Scientist: What surface of the target does this nanobody cover?

Colleague: It covers a mostly helical patch, with an adjoining loop and strand, on a BolA family transcriptional regulator from Alphaproteobacteria. Arginines and histidines lie there beside hydrophobic side chains. The structures are generated by a model, and the effects on binding are predicted from them, not measured.

Scientist: The target's sequence is: MGLEQQINDALVSALSPTALAVINESHKHAGHSGDDGSGESHWRVEITAPALDGKSRIAKHRAIHAALGTDIIGRIHALSLQIS

The starting nanobody is: EVQLVESGGGLVQPGGSLTLSCAASGFTFSDYFMAWYRQAPGKKRELVAFIYENGGTNYMDSVKGRFTISRDNAKNSVYLQMNSLRAEDTAVYYCAASEIETFGTSWGQGTLVTVSS

Predicted starting complex, target first:
């Protein structure tokens, strides 16, 4: 199972988002620091989820980090978030 | 620039304990999630423990109850107390800093922990 699908499944399972886009941006970082050549090192997540409503921005980031879990977080170099 | 310097690794017998330390500089420490990773020869790097800026923690299953991560924001330091060490804990241990806003992660150079009789 590819990392895109794993990120998608983890966020759906933990947060039940009403909108979710998981975007591989590794090609924008080819040859730069953090590029391991895997094609799965840099990600963008755009997410809307009622479970995040009322949380501070930091608490939203913590919730998403926890939802991804140790395996996914340990396999990526960077993940940018847009939370709406 | 983010700088992370690990210390405290060494040789220890099974059942023993070690405390790893990580001194951080070059960034606003309270804006980062802190972590310890480890990598044994021939194996994937794995996340051992996380500590969030508010002090909340998360551990991999195999170390729960044996390892404790902590942070001291006044000293810009993160620690890993490792108890009841086992041979499978042998690895290079890396301090890591993840920016809260982007999850961008920087690693130190690592400190070797060998658990052997």
């Amino acid at each position: 199972m590819g990392l895109e699908q794993q990120i998608n499944d983890a966020l759906v399972s933990a947060l039940s988002p009403t909108a979710l886009a998981v975007i591989n941006e590794s090609h924008k970082h080819a040859g730069h620091s953090g590029d391991d050549g895997s094609g799965e090192s840099h990600w963008r997540v755009e997410i809307t989820a009622p479970a995040l409503d009322g949380k501070s921005r930091i608490a939203k980031h913590r919730a998403i980090h926890a939802a991804l879990g140790t395996d996914i977080i340990g396999r990526i170099h960077a993940l940018s978030l847009q939370i709406s | 620039e983010v700088q992370l310097v690990e210390s405290g690794g060494g040789l220890v017998q099974p059942g023993g304990s070690l405390t790893l330390s990580c001194a951080a500089s070059g960034f606003t420490f309270s804006d980062y999630f802190m972590a310890w990773y480890r990598q044994a020869p021939g194996k994937k790097r794995e996340l051992v423990a996380f500590i969030y800026e508010n002090g909340g923690t998360n551990y991999m299953d195999s170390v729960k109850g044996r390892f404790t991560i902590s942070r001291d924001n006044a000293k810009n330091s993160v620690y890993l107390q490792m108890n009841s060490l086992r041979a499978e804990d042998t690895a290079v241990y890396y301090c890591a800093a993840s920016e809260i806003e982007t999850f961008g992660t920087s690693w130190g150079q690592g400190t070797l922990v060998t658990v052997s009789s």

Numbering runs sequentially along each chain, with no antibody scheme. Is changing the binder's glutamate 101 to glutamine, in CDR3, bad news for binding?

Colleague: No, the prediction is neutral. Glu101 forms a salt bridge with the target's Arg57, while uncharged glutamine only grazes Arg57 and His61. That suggests the bridge adds little overall. The starting sequence remains our working design, which changes only when a variant improves on it.

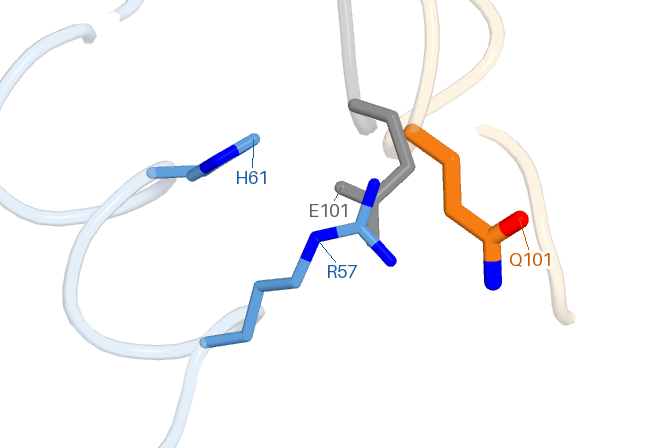
Glutamate 101 to glutamine beside the target's Arg57 and His61, with the old side chain gray, the new one orange and target residues blue. These views use one predicted model apiece and draw its polar contacts as dashes; some don't hold up in repeat predictions, and the text doesn't count them.

Scientist: Is the variant with phenylalanine 50 to serine, in CDR2, predicted to bind more strongly?

Colleague: No, it is predicted to bind more weakly. Phe50 rests against the target's His65, and with serine the model finds no reliable placement for the binder. A small polar group probably cannot replace the ring's surface, so Phe50 stays.

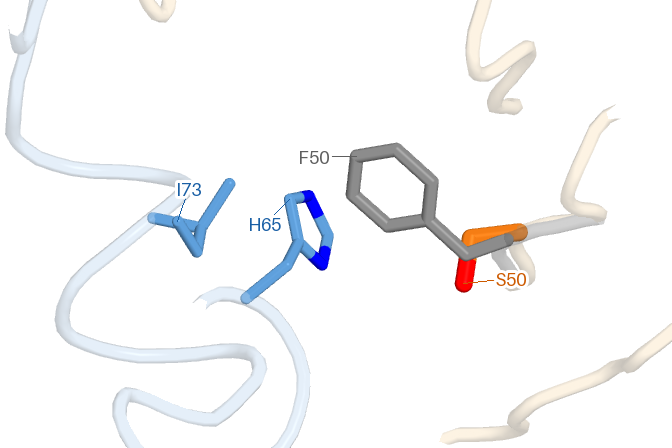
Phenylalanine 50 to serine, overlaid on the working design's pose, with the target's His65 and Ile73.

Scientist: Choose a label for asparagine 58 to serine, in the binder's CDR2: beneficial, detrimental or neutral.

Colleague: Neutral, by prediction. Both small polar side chains just brush the target's Thr70, so there seems little to gain or lose. The working design keeps asparagine.

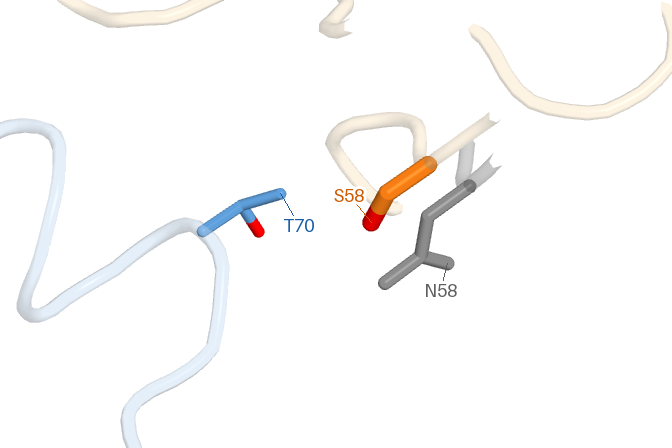
Asparagine 58 to serine beside the target's Thr70.

Scientist: Weaker or stronger: the binder with isoleucine 100 to leucine, in CDR3?

Colleague: Neither, as modelled. Ile100 lies against the target's Ile58 and His61, and its backbone hydrogen bonds to His61. Leucine gives up the packing on His61 but keeps the rest, which may be enough to match its isomer. Isoleucine stays.

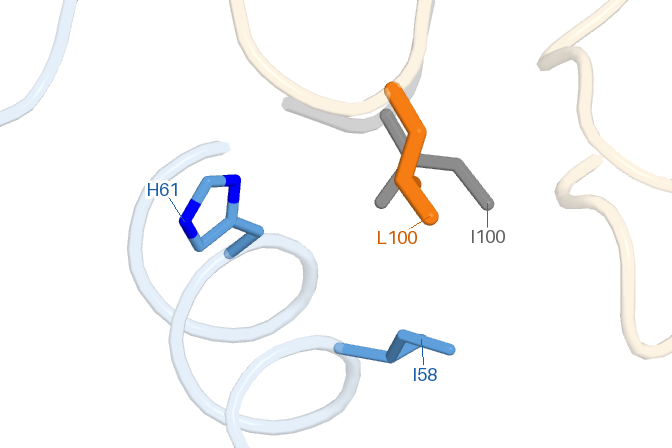
Isoleucine 100 to leucine with the target's Ile58 and His61.

Scientist: Would phenylalanine 33 to glutamine, in CDR1, make it bind less or more avidly than the working design?

Colleague: Less avidly, the prediction says. Phe33 packs against the target's Arg62 and His65, both good partners for an aromatic face. The glutamine variant has no trustworthy pose to inspect, but a flexible amide is plausibly a poor stand-in for that ring. It is dropped.

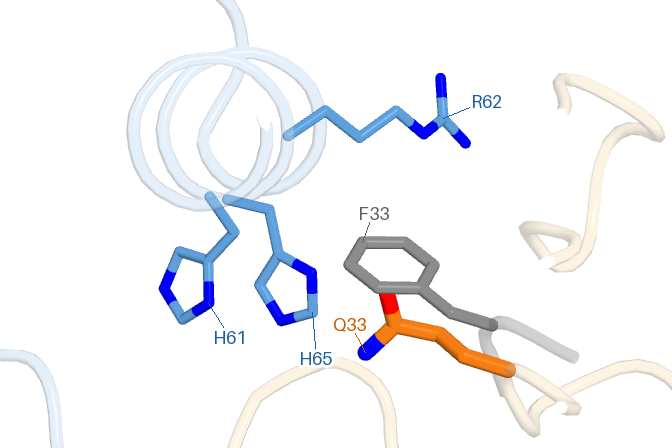
Phenylalanine 33 to glutamine with the target's His61, Arg62 and His65.

Scientist: Frankly, is asparagine 54 to leucine, in CDR2, bad news?

Colleague: Yes, predicted binding suffers, and asparagine stays. Asn54 sits against the target's Arg62, whereas leucine leaves the binder's placement uncertain. Asparagine's polar amide may suit this spot or support the loop's shape in a way leucine cannot.

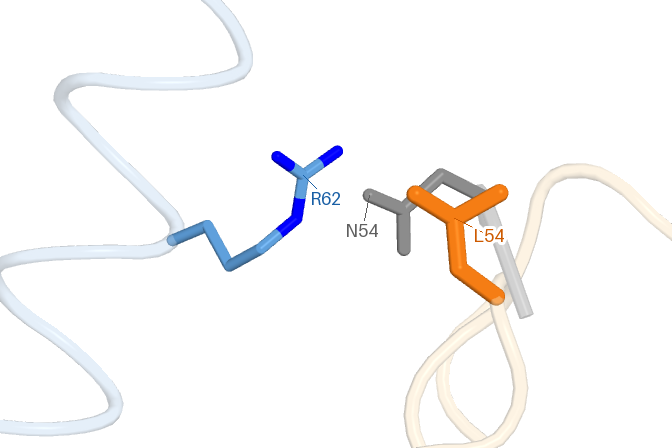
Asparagine 54 to leucine beside the target's Arg62.

Scientist: Is asparagine 54 to aspartate expected to strengthen binding?

Colleague: No, it is expected to weaken it, so this is set aside too. A negative charge near the target's Arg62 sounds attractive, yet no dependable pose emerges, and there are no new contacts to explain why. With both leucine and aspartate faring worse, I infer that the amide itself matters, beyond its size or polarity.

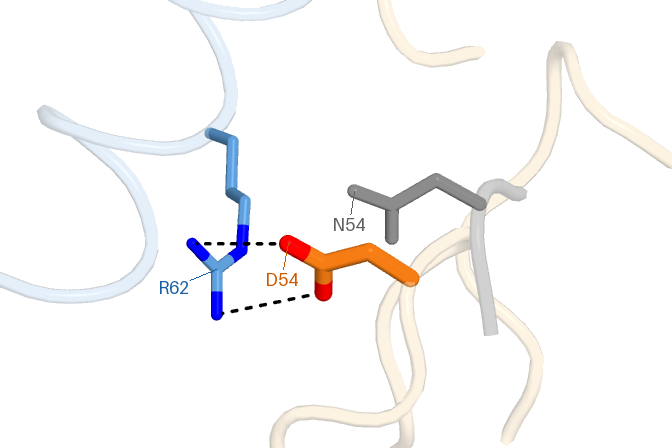
Asparagine 54 to aspartate beside the target's Arg62.

Scientist: Beneficial, detrimental or neutral: glutamate 53 to aspartate, next door in CDR2?

Colleague: Beneficial in the prediction, and this variant becomes the working design. Glu53 packs against the target's Ile58 and Arg62 and forms a salt bridge with that arginine. Aspartate keeps only the bridge. Being one carbon shorter, it may hold the charge pair with less flexibility to surrender, though the contacts alone don't explain the gain.

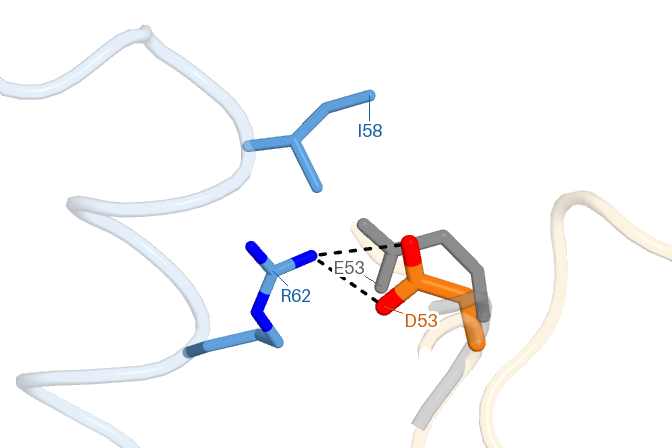
Glutamate 53 to aspartate with the target's Ile58 and Arg62.

Scientist: Weaker or stronger with phenylalanine 103 to tryptophan, in CDR3?

Colleague: Neither, as computed. In the working design, Phe103 nestles against the target's His61, His65, Leu79 and Leu81. Tryptophan loses His61 and adds Ile64, Leu68 and Ile73. This largely hydrophobic patch seems to accept a bigger ring without rewarding it, so phenylalanine stays.

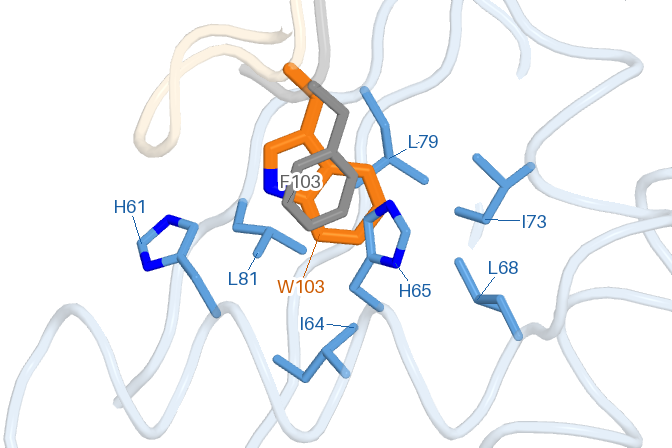
Phenylalanine 103 to tryptophan among the target's His61, Ile64, His65, Leu68, Ile73, Leu79 and Leu81.

Scientist: Does the variant with threonine 102 to serine, also in CDR3, bind less or more avidly?

Colleague: Less avidly, according to the model, so threonine is kept. Both residues make a backbone-to-backbone hydrogen bond with Leu79 on the target's strand. Elsewhere, the binder's Asn58 loses its packing against the target's Thr70. The local contact doesn't explain the decline, but threonine's branched side chain may favor the extended backbone that such pairing needs.

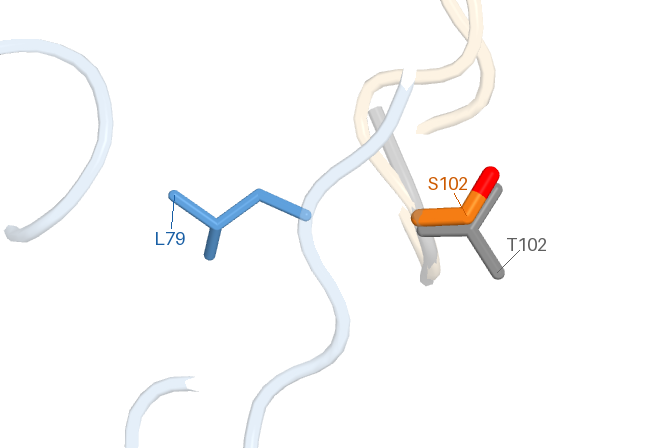
Threonine 102 to serine beside the target's Leu79.

Scientist: Is threonine 105 to lysine, in CDR3, bad news for binding?

Colleague: No, good news: predicted binding rises, and Lys105 joins Asp53 in the working design. Threonine hardly reaches the target's His77, while lysine hydrogen bonds to the target's backbone at Ile73 and Ile76. Its length probably brings the amine to carbonyls where the helix gives way to a loop. The binder's framework Tyr37 also gains contact with the target's Gly74, although Phe103 loses the target's Leu81.

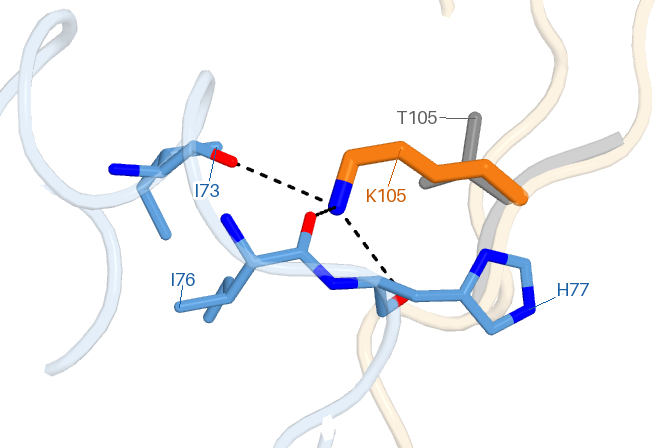
Threonine 105 to lysine with the target's Ile73, Ile76 and His77.

Scientist: Is the binder with phenylalanine 103 to tyrosine predicted to hold on more strongly?

Colleague: No, it is predicted to be comparable, and Phe103 remains. Tyrosine keeps the ring's contacts with the target's His65, Ile73 and Leu79, adds Leu81, and hydrogen bonds to the backbone of His61, which the binder's Glu101 now also touches. But Ile100 loses the target's Ile58, and Lys105 its bond to the target's Ile73. The gains and losses may cancel.

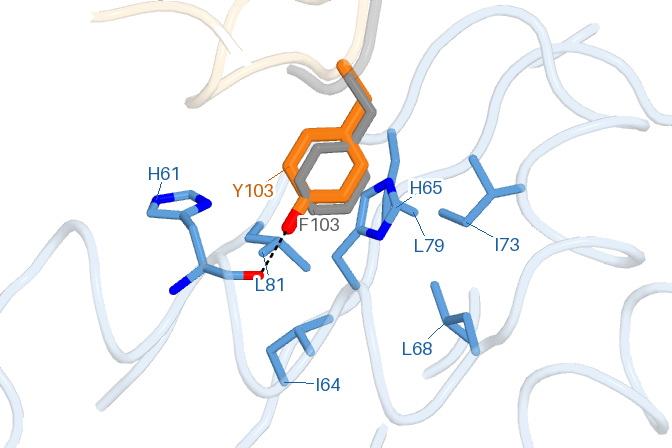
Phenylalanine 103 to tyrosine among target residues including His61, His65, Ile73, Leu79 and Leu81.

Scientist: Which label fits tyrosine 52 to leucine, in CDR2: beneficial, detrimental or neutral?

Colleague: Detrimental, as predicted. Tyr52 lies along the target's Arg62, His65 and Ala66, hydrogen bonding to His65 and the backbone of Ala66. Leucine still touches Arg62 and His65 but makes neither bond, and Lys105 loses its bond to the target's Ile73. New contacts from the binder's Phe50 to the target's Gly69 and Thr70 apparently don't compensate. Tyrosine stays, probably useful for both its ring and its hydroxyl.

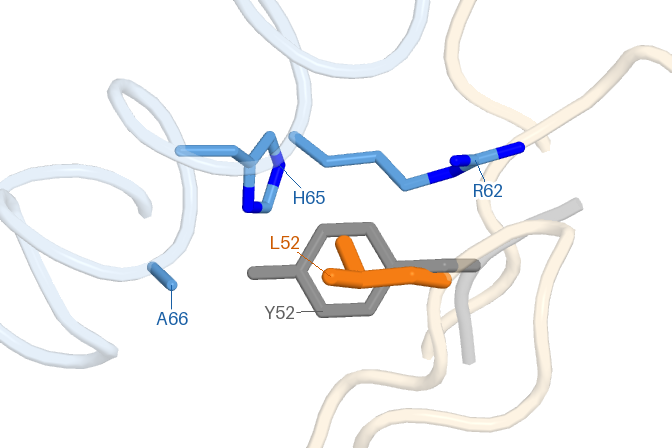
Tyrosine 52 to leucine with the target's Arg62, His65 and Ala66.

Scientist: Weaker or stronger: the binder with phenylalanine 33 to tryptophan, in CDR1?

Colleague: Much stronger, by prediction, and Trp33 is carried forward. Tryptophan keeps phenylalanine's contacts with the target's Arg62 and His65 and extends to His61. Elsewhere, Phe103 regains the target's Leu81, while Lys105 loses its bond to the target's Ile73. Taken with the glutamine result, this suggests that a broad aromatic face suits this stretch of helix, with its flat histidine rings and arginine group.

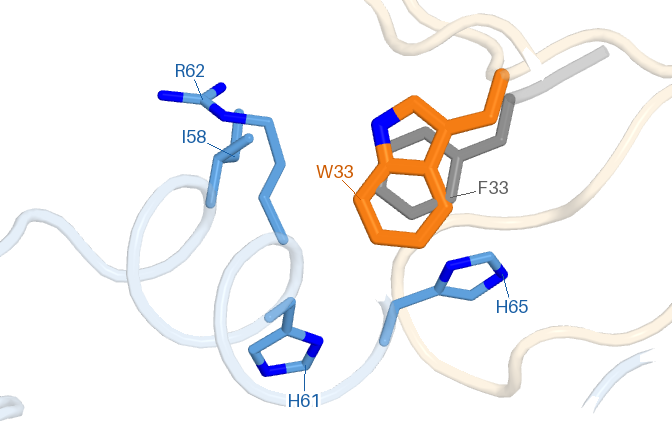
Phenylalanine 33 to tryptophan with the target's Ile58, His61, Arg62 and His65.

Scientist: With asparagine 58 to aspartate, in CDR2, does the nanobody bind less or more avidly?

Colleague: About equally, in the model. Either residue rests on the target's Thr70, so the added charge seems to matter little. Lys105 loses its hydrogen bond to the target's Ile76 without an evident cost. The working design is unchanged.

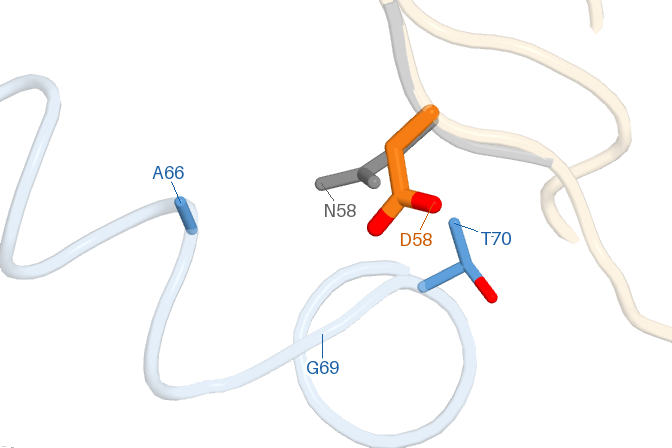
Asparagine 58 to aspartate with the target's Ala66, Gly69 and Thr70.

Scientist: And is asparagine 58 to glutamine bad news?

Colleague: No, the predicted effect is neutral, and asparagine stays. The longer amide shifts its contact from the target's Thr70 to Ala66, and Lys105 again loses its bond to the target's Ile76. Along with serine and aspartate, this points to a position that tolerates various polar side chains.

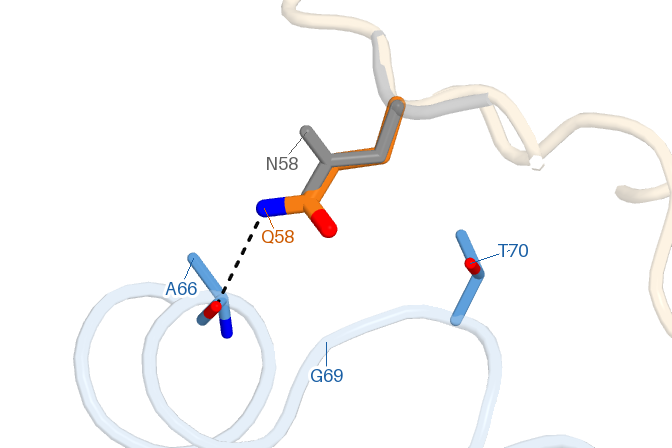
Asparagine 58 to glutamine with the target's Ala66, Gly69 and Thr70.

Scientist: Which design comes out best overall?

Colleague: The one combining glutamate 53 to aspartate, threonine 105 to lysine and phenylalanine 33 to tryptophan. It is predicted to bind far better than the start, with a confidently modelled interface. Its sequence is: EVQLVESGGGLVQPGGSLTLSCAASGFTFSDYWMAWYRQAPGKKRELVAFIYDNGGTNYMDSVKGRFTISRDNAKNSVYLQMNSLRAEDTAVYYCAASEIETFGKSWGQGTLVTVSS

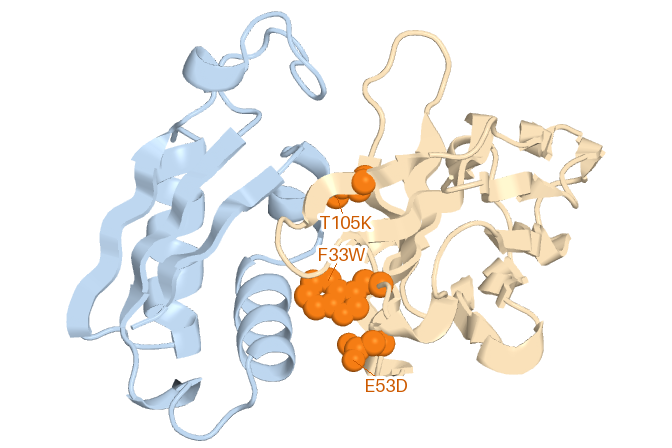
The whole final complex, with the target pale blue, the binder pale orange and the side chains that differ from the start as orange spheres.

Scientist: So what does this target want from a binder?

Colleague: The predictions favor aromatic side chains against the target's helix around His61, Arg62 and His65: tryptophan at binder position 33, phenylalanine at 50 and a hydrogen-bonding tyrosine at 52. Beside the target's Arg62, they prefer a short acidic aspartate at 53 and asparagine at 54.

In CDR3, they favor threonine at 102, pairing with the target's strand, and lysine at 105, within reach of the target's backbone. Position 103 covers the hydrophobic patch about equally well with phenylalanine, tyrosine or tryptophan. There is also latitude for polar residues at binder position 58, leucine at 100 and glutamine at 101.

They argue against replacing the rings with glutamine at 33, serine at 50 or leucine at 52, and against leucine or aspartate at 54 and serine at 102. Extra contacts or a complementary charge nearby do not by themselves ensure better predicted binding.